The target is a pentapeptide repeat-containing protein from Brevundimonas, with the sequence: MAETKNQTLKGIIRLDGATFRDCEFVDARLLYEGGTPPNFINCRFTNTHFAFEGAAGNTVNFLRAMAPPQSNMREVVFGLMPELRAN

The starting binder is a 125-residue nanobody (VHH), with the sequence: QVQLQESGGGLVQPGGSLRLSCAASGLTSYVSDMGWFRQAPGKEREFVAMIDLVTGSTDYADSVKGRFTISRDNGKNTVYLQMDSLKPEDTAVYYCAALKIEVSLTGRTSRPASWGQGTQVTVSS

Predicted structure:
């Protein structure tokens, strides 16, 4: 979908390549598979979950393997998301 | 497609121990956790324990903390549940599950996506 405007969305919603403007997600499962990132403009999320599948899921799990201190690779994750350090 | 095979169930006396195994095949990138659930006759299936296949983090139901330990075989897709200090209330069919991670503004949850056939555990004198 190119753009969805001014709607309340429920259930399973595919995110790849989509734009949502002034939408509310309620009791939704938002699926991202690693295509063009979604764009959310003035949206709200209530009881709504993100799930990462396909190439996106693989990428997330690769990063998650580096997150524990004992991995000795945490600096890769912090390099990608320095804002999480609150520095 | 994900397939899960449980083994290790049986009859044991109160205070005894059992070790359950779950061998997985066909795991996909979407499956991030494996865990154990149980169902006693006439009751709903309940969470017992789970382990994050990527980070190794574990979680347990309050009713089994300190008595049950979940672990995995390094380099294999096999998960174990060591059950110690067994009580009659632990009697149930134990199901292995493969789970997907989902995240929200309130945190992380794991949703069961695939189930094994179950293995019976009976704790009785």

The site on the target comprises a strand surface bearing Arg29, His49 and Phe50, a loop bearing Glu53, and a helix bearing Asn58, Asn61, Arg64 and Ala65, with Pro68 just beyond. The binder's first complementarity-determining region (CDR1) meets the loop and the near end of the helix, CDR2 meets the far end, and CDR3 runs along the strands. Numbering is sequential along each chain and follows no antibody scheme, and all mutated residues belong to the binder. Every structure and binding outcome is a prediction from a modeled interface, not a measurement.

Trial 1 combines p.Asp52Gly and p.Arg111Ser. Asp52, in CDR2, forms a salt bridge with target Arg64, and Arg111, in CDR3, rests against target Arg29 despite their like charges. Set against the running best, here the starting design, the variant shows inferior predicted binding. It has no reliable pose, but losing the salt bridge plausibly outweighs any relief of repulsion.

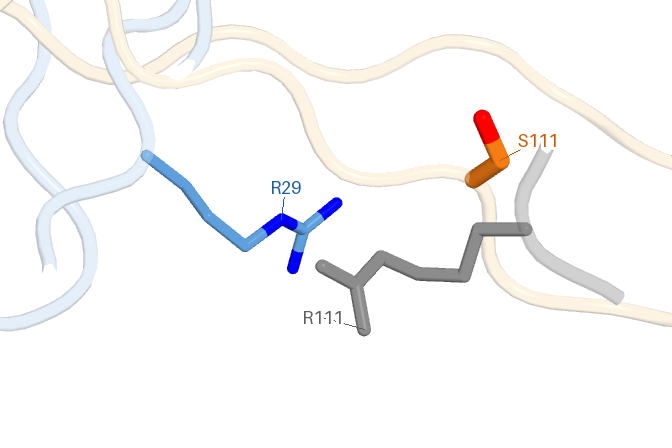
The p.Arg111Ser variant is laid onto the earlier pose, with the old side chain gray, the new one orange and target Arg29 blue. Only one of the repeated predictions is pictured each time, with dashes for its possible hydrogen bonds; the discussion ignores those that don't recur across predictions.

Trial 2 introduces p.Tyr30Gln and p.Asp52Asn. Tyr30, in CDR1, lies against target Glu53, while Asp52 pairs with target Arg64. Relative to the running best, the mutations are predicted to disfavor complex formation greatly. The new contacts are uncertain. Asparagine keeps the shape of aspartate without its charge, and glutamine lacks the aromatic ring, so either loss could matter.

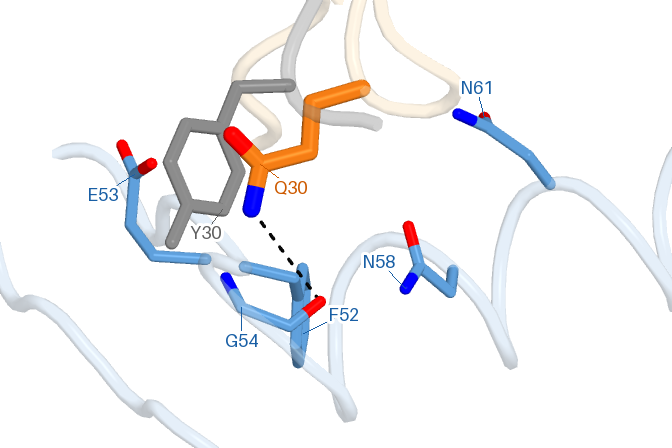
Mutation p.Tyr30Gln is shown with target Phe52, Glu53, Gly54, Asn58 and Asn61.

Trial 3 pairs p.Ser29Phe with p.Asp52Asn. Ser29, in CDR1, hydrogen-bonds to target Asn58 and makes a backbone hydrogen bond with target Asn61; Asp52 is the partner of target Arg64. Predicted binding moves sharply downward. The variant cannot be placed with confidence. A bulky phenyl group may fit poorly among these polar residues, compounding the loss of charge.

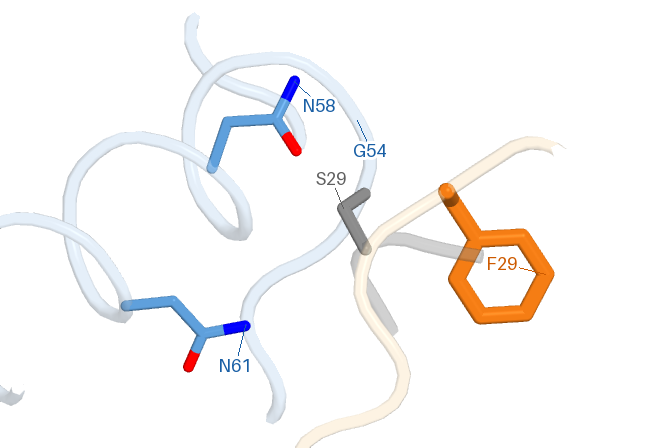
The p.Ser29Phe variant is laid onto the earlier pose beside target Gly54, Asn58 and Asn61.

Trial 4 tests p.Tyr30His and p.Arg108Tyr. Tyr30 touches target Glu53, and Arg108, in CDR3, lies near the similarly charged target Arg64. Carrying both, the binder forms a modeled interaction weaker than that of the running best. No dependable pose emerges. The smaller histidine ring may pack less well, although its effect cannot be separated from that of removing the arginine.

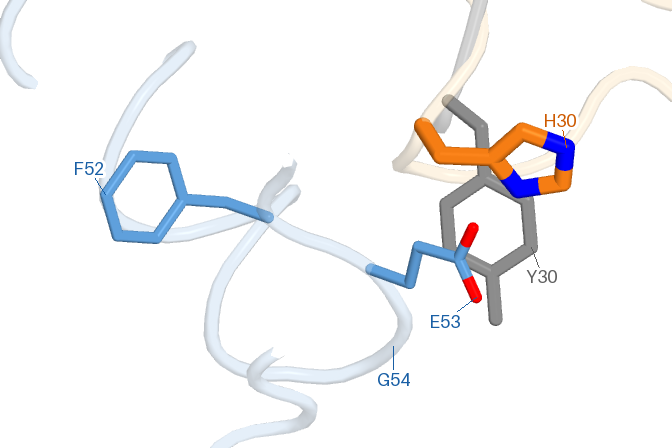
Mutation p.Tyr30His is shown with target Phe52, Glu53 and Gly54.

Trial 5 makes p.Val54Asn and p.Val103Ile. Val54, in CDR2, nestles against target Asn61, Arg64 and Ala65, and Val103, in CDR3, bonds backbone to backbone with target Phe50. In the model, the pair renders the binder less sticky toward the target. The contacts are unresolved. A polar amide may suit the helix face less well than valine, or the larger isoleucine may disturb the backbone pairing.

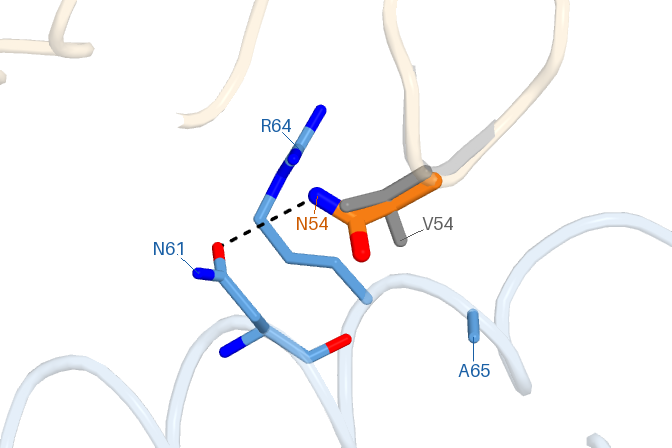
Mutation p.Val54Asn is shown with target Asn61, Arg64 and Ala65.

Trial 6 combines p.Thr55Asp and p.Ser104Arg. Thr55, in CDR2, touches target Pro68, and Ser104, in CDR3, touches target His49. The variant is expected to lose much of its affinity. It adopts no trustworthy pose. Both mutations put a charge where a small neutral residue packs, which may cost desolvation energy or, for arginine, cause crowding.

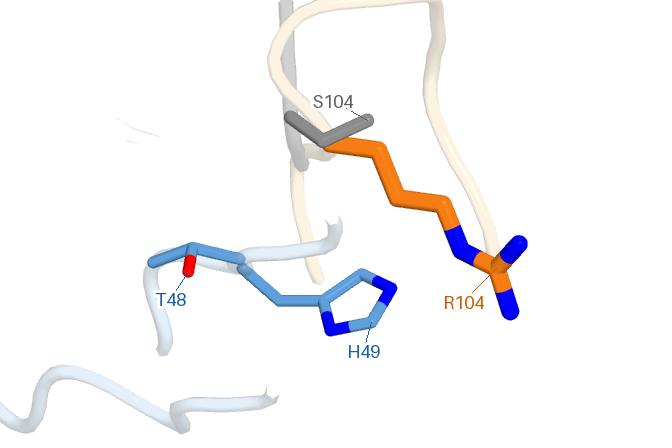
Mutation p.Ser104Arg is shown with target Thr48 and His49.

Trial 7 introduces p.Val31Ile in CDR1 and p.Ala113Val in CDR3. Neither original residue contacts the target steadily. When the variant is set against the running best, its predicted binding is about the same. Ile31 only grazes target Asn61, Val113 finds no lasting partner, and binder Lys100 gains contact with target Ala51. These modest enlargements seem too peripheral to matter, and they are not retained.

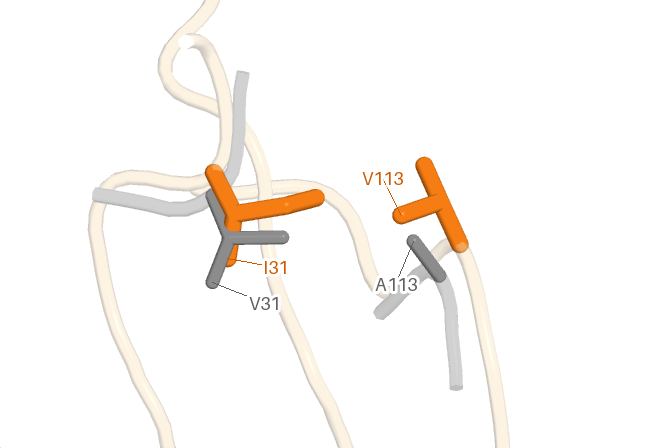
Mutations p.Val31Ile and p.Ala113Val are shown, with no target residue close enough to draw.

Trial 8 tests p.Asp52Trp and p.Arg111Glu, replacing the partner of target Arg64 and the neighbor of target Arg29. Relative to the running best, the pair is predicted to disfavor complex formation strongly. Glutamate could in principle pair with target Arg29, but no reliable pose supports this. Any such benefit may be overwhelmed by exchanging a compact salt bridge for a large neutral ring.

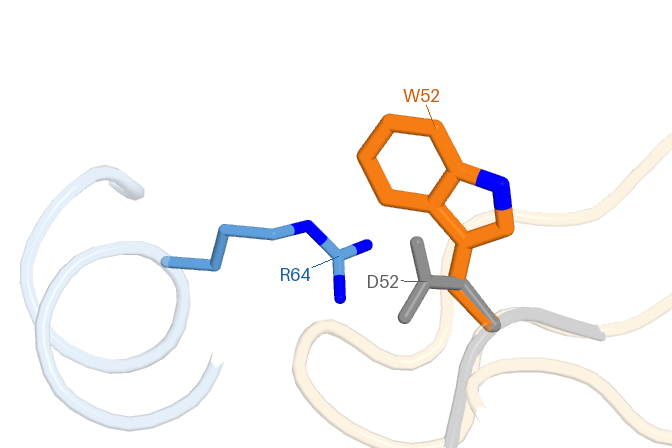
The p.Asp52Trp variant is laid onto the earlier pose beside target Arg64.

Trial 9 pairs p.Val54Ile with p.Arg108Tyr. Val54 sits on the target helix, and Arg108 approaches target Arg64. The direction of predicted binding is downward. The new side chains cannot be located confidently. Even one extra carbon may be awkward at position 54, but p.Arg108Tyr, shared with trial 4, could equally be responsible.

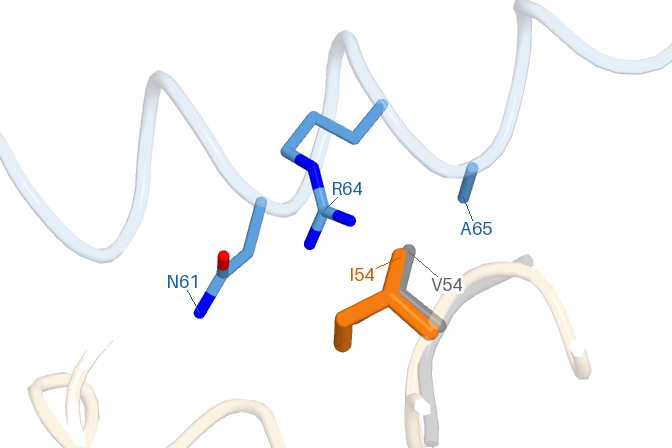
Mutation p.Val54Ile is shown with target Asn61, Arg64 and Ala65.

Trial 10 makes p.Ser29Gly and p.Ser104Pro. Ser29 bonds with target Asn58 and Asn61, and Ser104 rests on target His49. With these mutations, the computed interaction is weaker than that of the running best. The pose is uncertain. Glycine removes a hydroxyl and may loosen CDR1, while proline may distort the CDR3 backbone next to its bond with target Phe50.

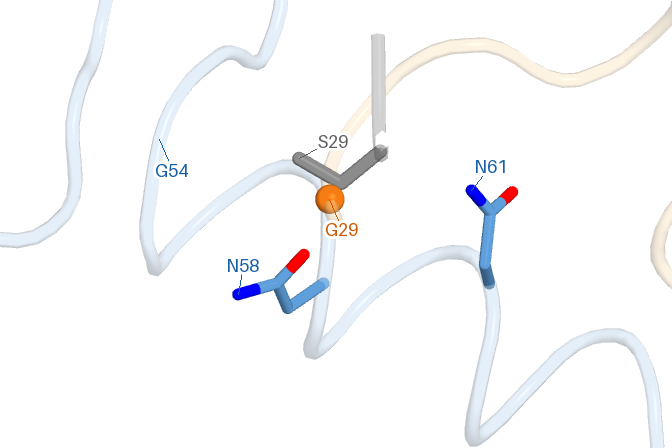
Mutation p.Ser29Gly is shown with target Gly54, Asn58 and Asn61.

Trial 11 combines p.Thr55Tyr and p.Arg108Gln. Thr55 lies against target Pro68, and Arg108 is close to target Arg64. The mutations are predicted to leave the binder less sticky toward the target. No convincing pose results. Tyrosine may be too large for this edge of the site, or Arg108 may contribute something that its apparent repulsion conceals.

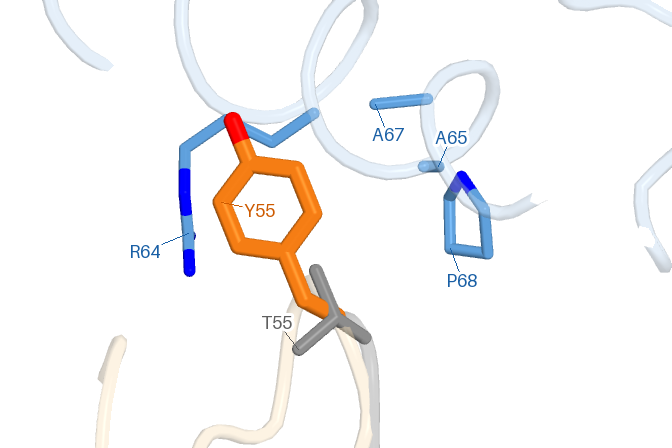
The p.Thr55Tyr variant is laid onto the earlier pose beside target Arg64, Ala65, Ala67 and Pro68.

Trial 12 introduces p.Lys100Leu and p.Ile101Leu in CDR3. Lys100 forms a salt bridge with target Glu53, whereas Ile101 only brushes target Phe50, Ala51 and Arg64. The variant is expected to gain a great deal of affinity and becomes the running best, so both leucines are carried forward.

Leu100 now lies against target Glu53, and Leu101 against target Arg64. In CDR1, Tyr30 gains contact with target Gly57, and Tyr30 and Val31 form backbone hydrogen bonds with target Asn61. Binder Ser29 keeps its hydrogen bond to target Asn58 but no longer packs there, and binder Thr55 leaves target Pro68. Glutamate and arginine have nonpolar stems beneath their charged tips, and covering these with leucine may seat the binder better than the lysine salt bridge does. Neither mutation can be credited alone.

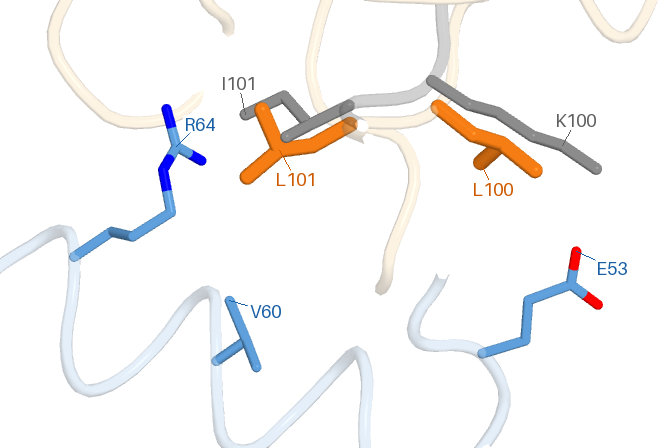
Mutations p.Lys100Leu and p.Ile101Leu are shown with target Glu53, Val60 and Arg64.

Trial 13 tests p.Leu100Tyr and p.Arg108Leu. Leu100 covers target Glu53, and Arg108 remains near target Arg64. Relative to the running best, the mutations strongly disfavor modeled complex formation. No contacts can be assigned reliably. The rigid ring may not fit where leucine does, and the loss of Arg108 again accompanies a decline.

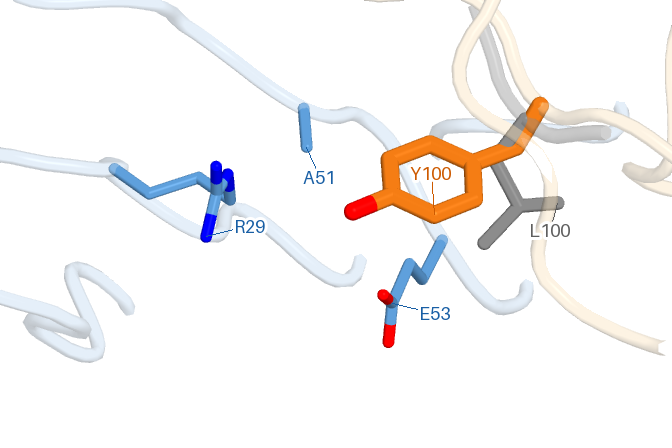
Mutation p.Leu100Tyr is shown with target Arg29, Ala51 and Glu53.

Trial 14 pairs p.Ser29Pro with p.Asp52Asn. Ser29 hydrogen-bonds to target Asn58 and Asn61, and Asp52 still pairs with target Arg64. Predicted binding turns steeply downward. The model gives no secure pose. Proline has neither a hydroxyl nor a backbone amide hydrogen, and asparagine is neutral, so polar anchors at both ends of the target helix are probably compromised.

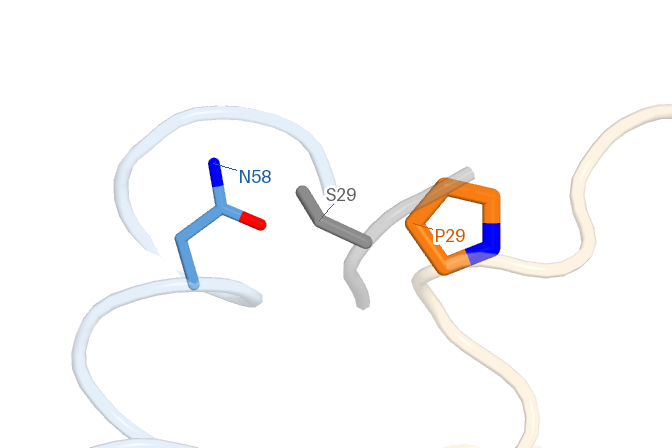
Mutation p.Ser29Pro is shown with target Asn58.

Trial 15 makes p.Thr28Lys and p.Val31Ile in CDR1. Thr28 has no persistent target contact, and Val31 makes a backbone hydrogen bond with target Asn61. Carrying both, the binder forms a stronger predicted interaction and becomes the running best, with both mutations retained. Lys28 also lacks a steady partner, Ile31 preserves the backbone bond, and binder Tyr30 gains one with target Asn58. The mutated residues' own contacts do not explain the gain, which may reflect a subtle reshaping of CDR1. Trial 7 tests p.Val31Ile with another partner and background, so it does not settle which mutation matters.

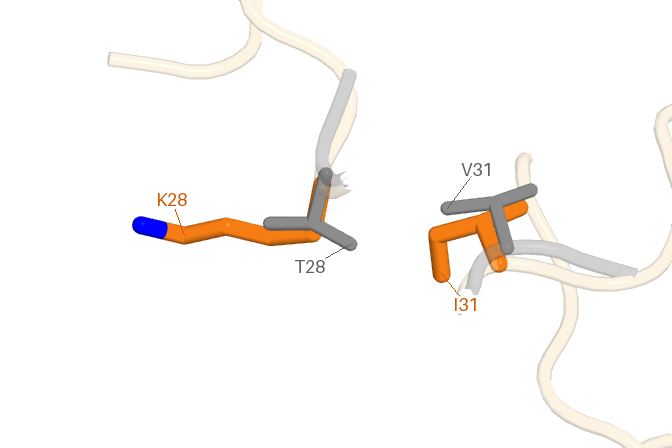
Mutations p.Thr28Lys and p.Val31Ile are shown, with no target residue close enough to draw.

Trial 16 combines p.Tyr30Lys and p.Arg111Tyr. Tyr30 lies across target Glu53, Gly54 and Gly57, with backbone hydrogen bonds to target Asn58 and Asn61, while Arg111 touches target Arg29. In the model, the pair renders the binder far less sticky. Lys30 packs against target Glu53 and forms a salt bridge with it, and Tyr111 has no steady contact. Binder Thr55 and Thr109 gain contact with target Pro68 and His49, respectively, but binder positions 29 to 31 lose their hydrogen bonds to the helix. The new salt bridge apparently cannot make up for that network and the lost contact with target Arg29.

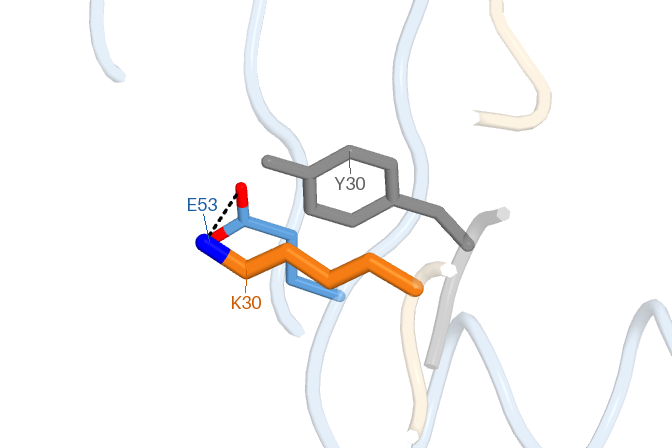
Mutation p.Tyr30Lys is shown beside target Glu53, with the old binder laid onto the new pose.

Trial 17 introduces p.Tyr30Val and p.Asp52Arg. Tyr30 spans the target's loop and helix, and Asp52 pairs with target Arg64. The variant is expected to lose affinity by a wide margin. Its pose is unreliable. Valine probably cannot cover the surface that tyrosine does, and arginine would replace attraction to target Arg64 with repulsion.

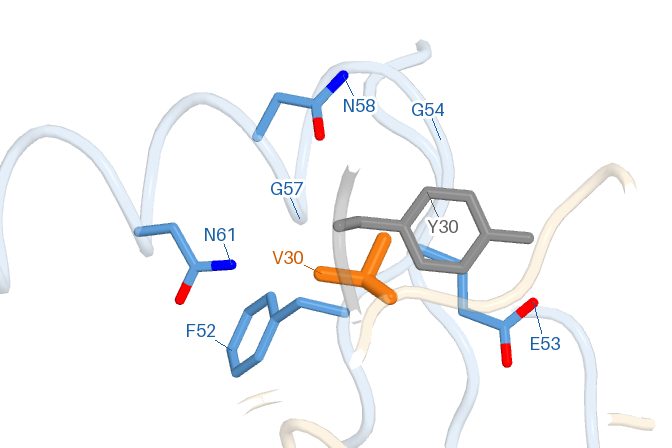
Mutation p.Tyr30Val is shown with target Phe52, Glu53, Gly54, Gly57, Asn58 and Asn61.

The best design overall is that of trial 15, carrying p.Thr28Lys, p.Val31Ile, p.Lys100Leu and p.Ile101Leu. Its predicted binding is far better than that of the starting design, and its interface is modeled with moderate confidence. Its sequence is: QVQLQESGGGLVQPGGSLRLSCAASGLKSYISDMGWFRQAPGKEREFVAMIDLVTGSTDYADSVKGRFTISRDNGKNTVYLQMDSLKPEDTAVYYCAALLLEVSLTGRTSRPASWGQGTQVTVSS

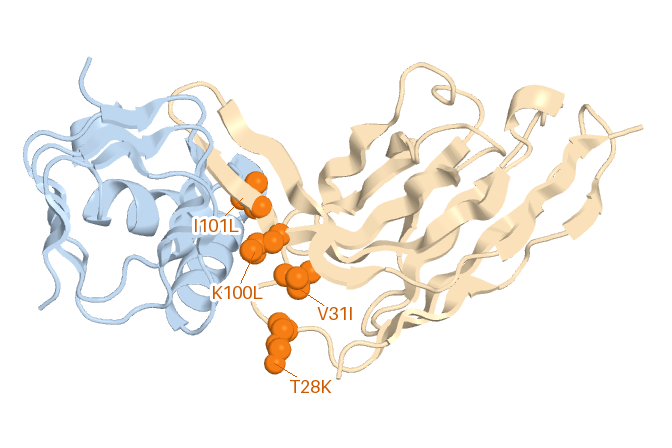
The final complex is shown with the target pale blue, the binder pale orange and the side chains that differ from the start as orange spheres.

Because every trial changes two residues, preferences at single positions remain inferences. In CDR1, the predictions favor a small polar serine at 29 and a broad tyrosine ring at 30, within a segment that hydrogen-bonds to target Asn58 and Asn61 and may be supported by Lys28 and Ile31 together. In CDR2, they favor an acidic residue at 52 for target Arg64 and a compact valine at 54 against the helix. In CDR3, they favor leucines at 100 and 101 over target Glu53 and Arg64. Along the strands, binder Glu102, which is never varied, pairs with target Arg29, binder Val103 bonds to the backbone of target Phe50, and the small binder Ser104 fits against target His49.

The predictions disfavor variants that neutralize or reverse the charge of binder Asp52, replace Ser29 or Tyr30, or add bulk or charge at binder positions 54, 55 and 104. Charge matching alone is a poor guide, since every variant lacking binder Arg108 or Arg111 fares worse despite the nearby target arginines. At target Glu53, the predictions favor aliphatic and aromatic packing, with the CDR1 hydrogen bonds intact, over a lysine salt bridge.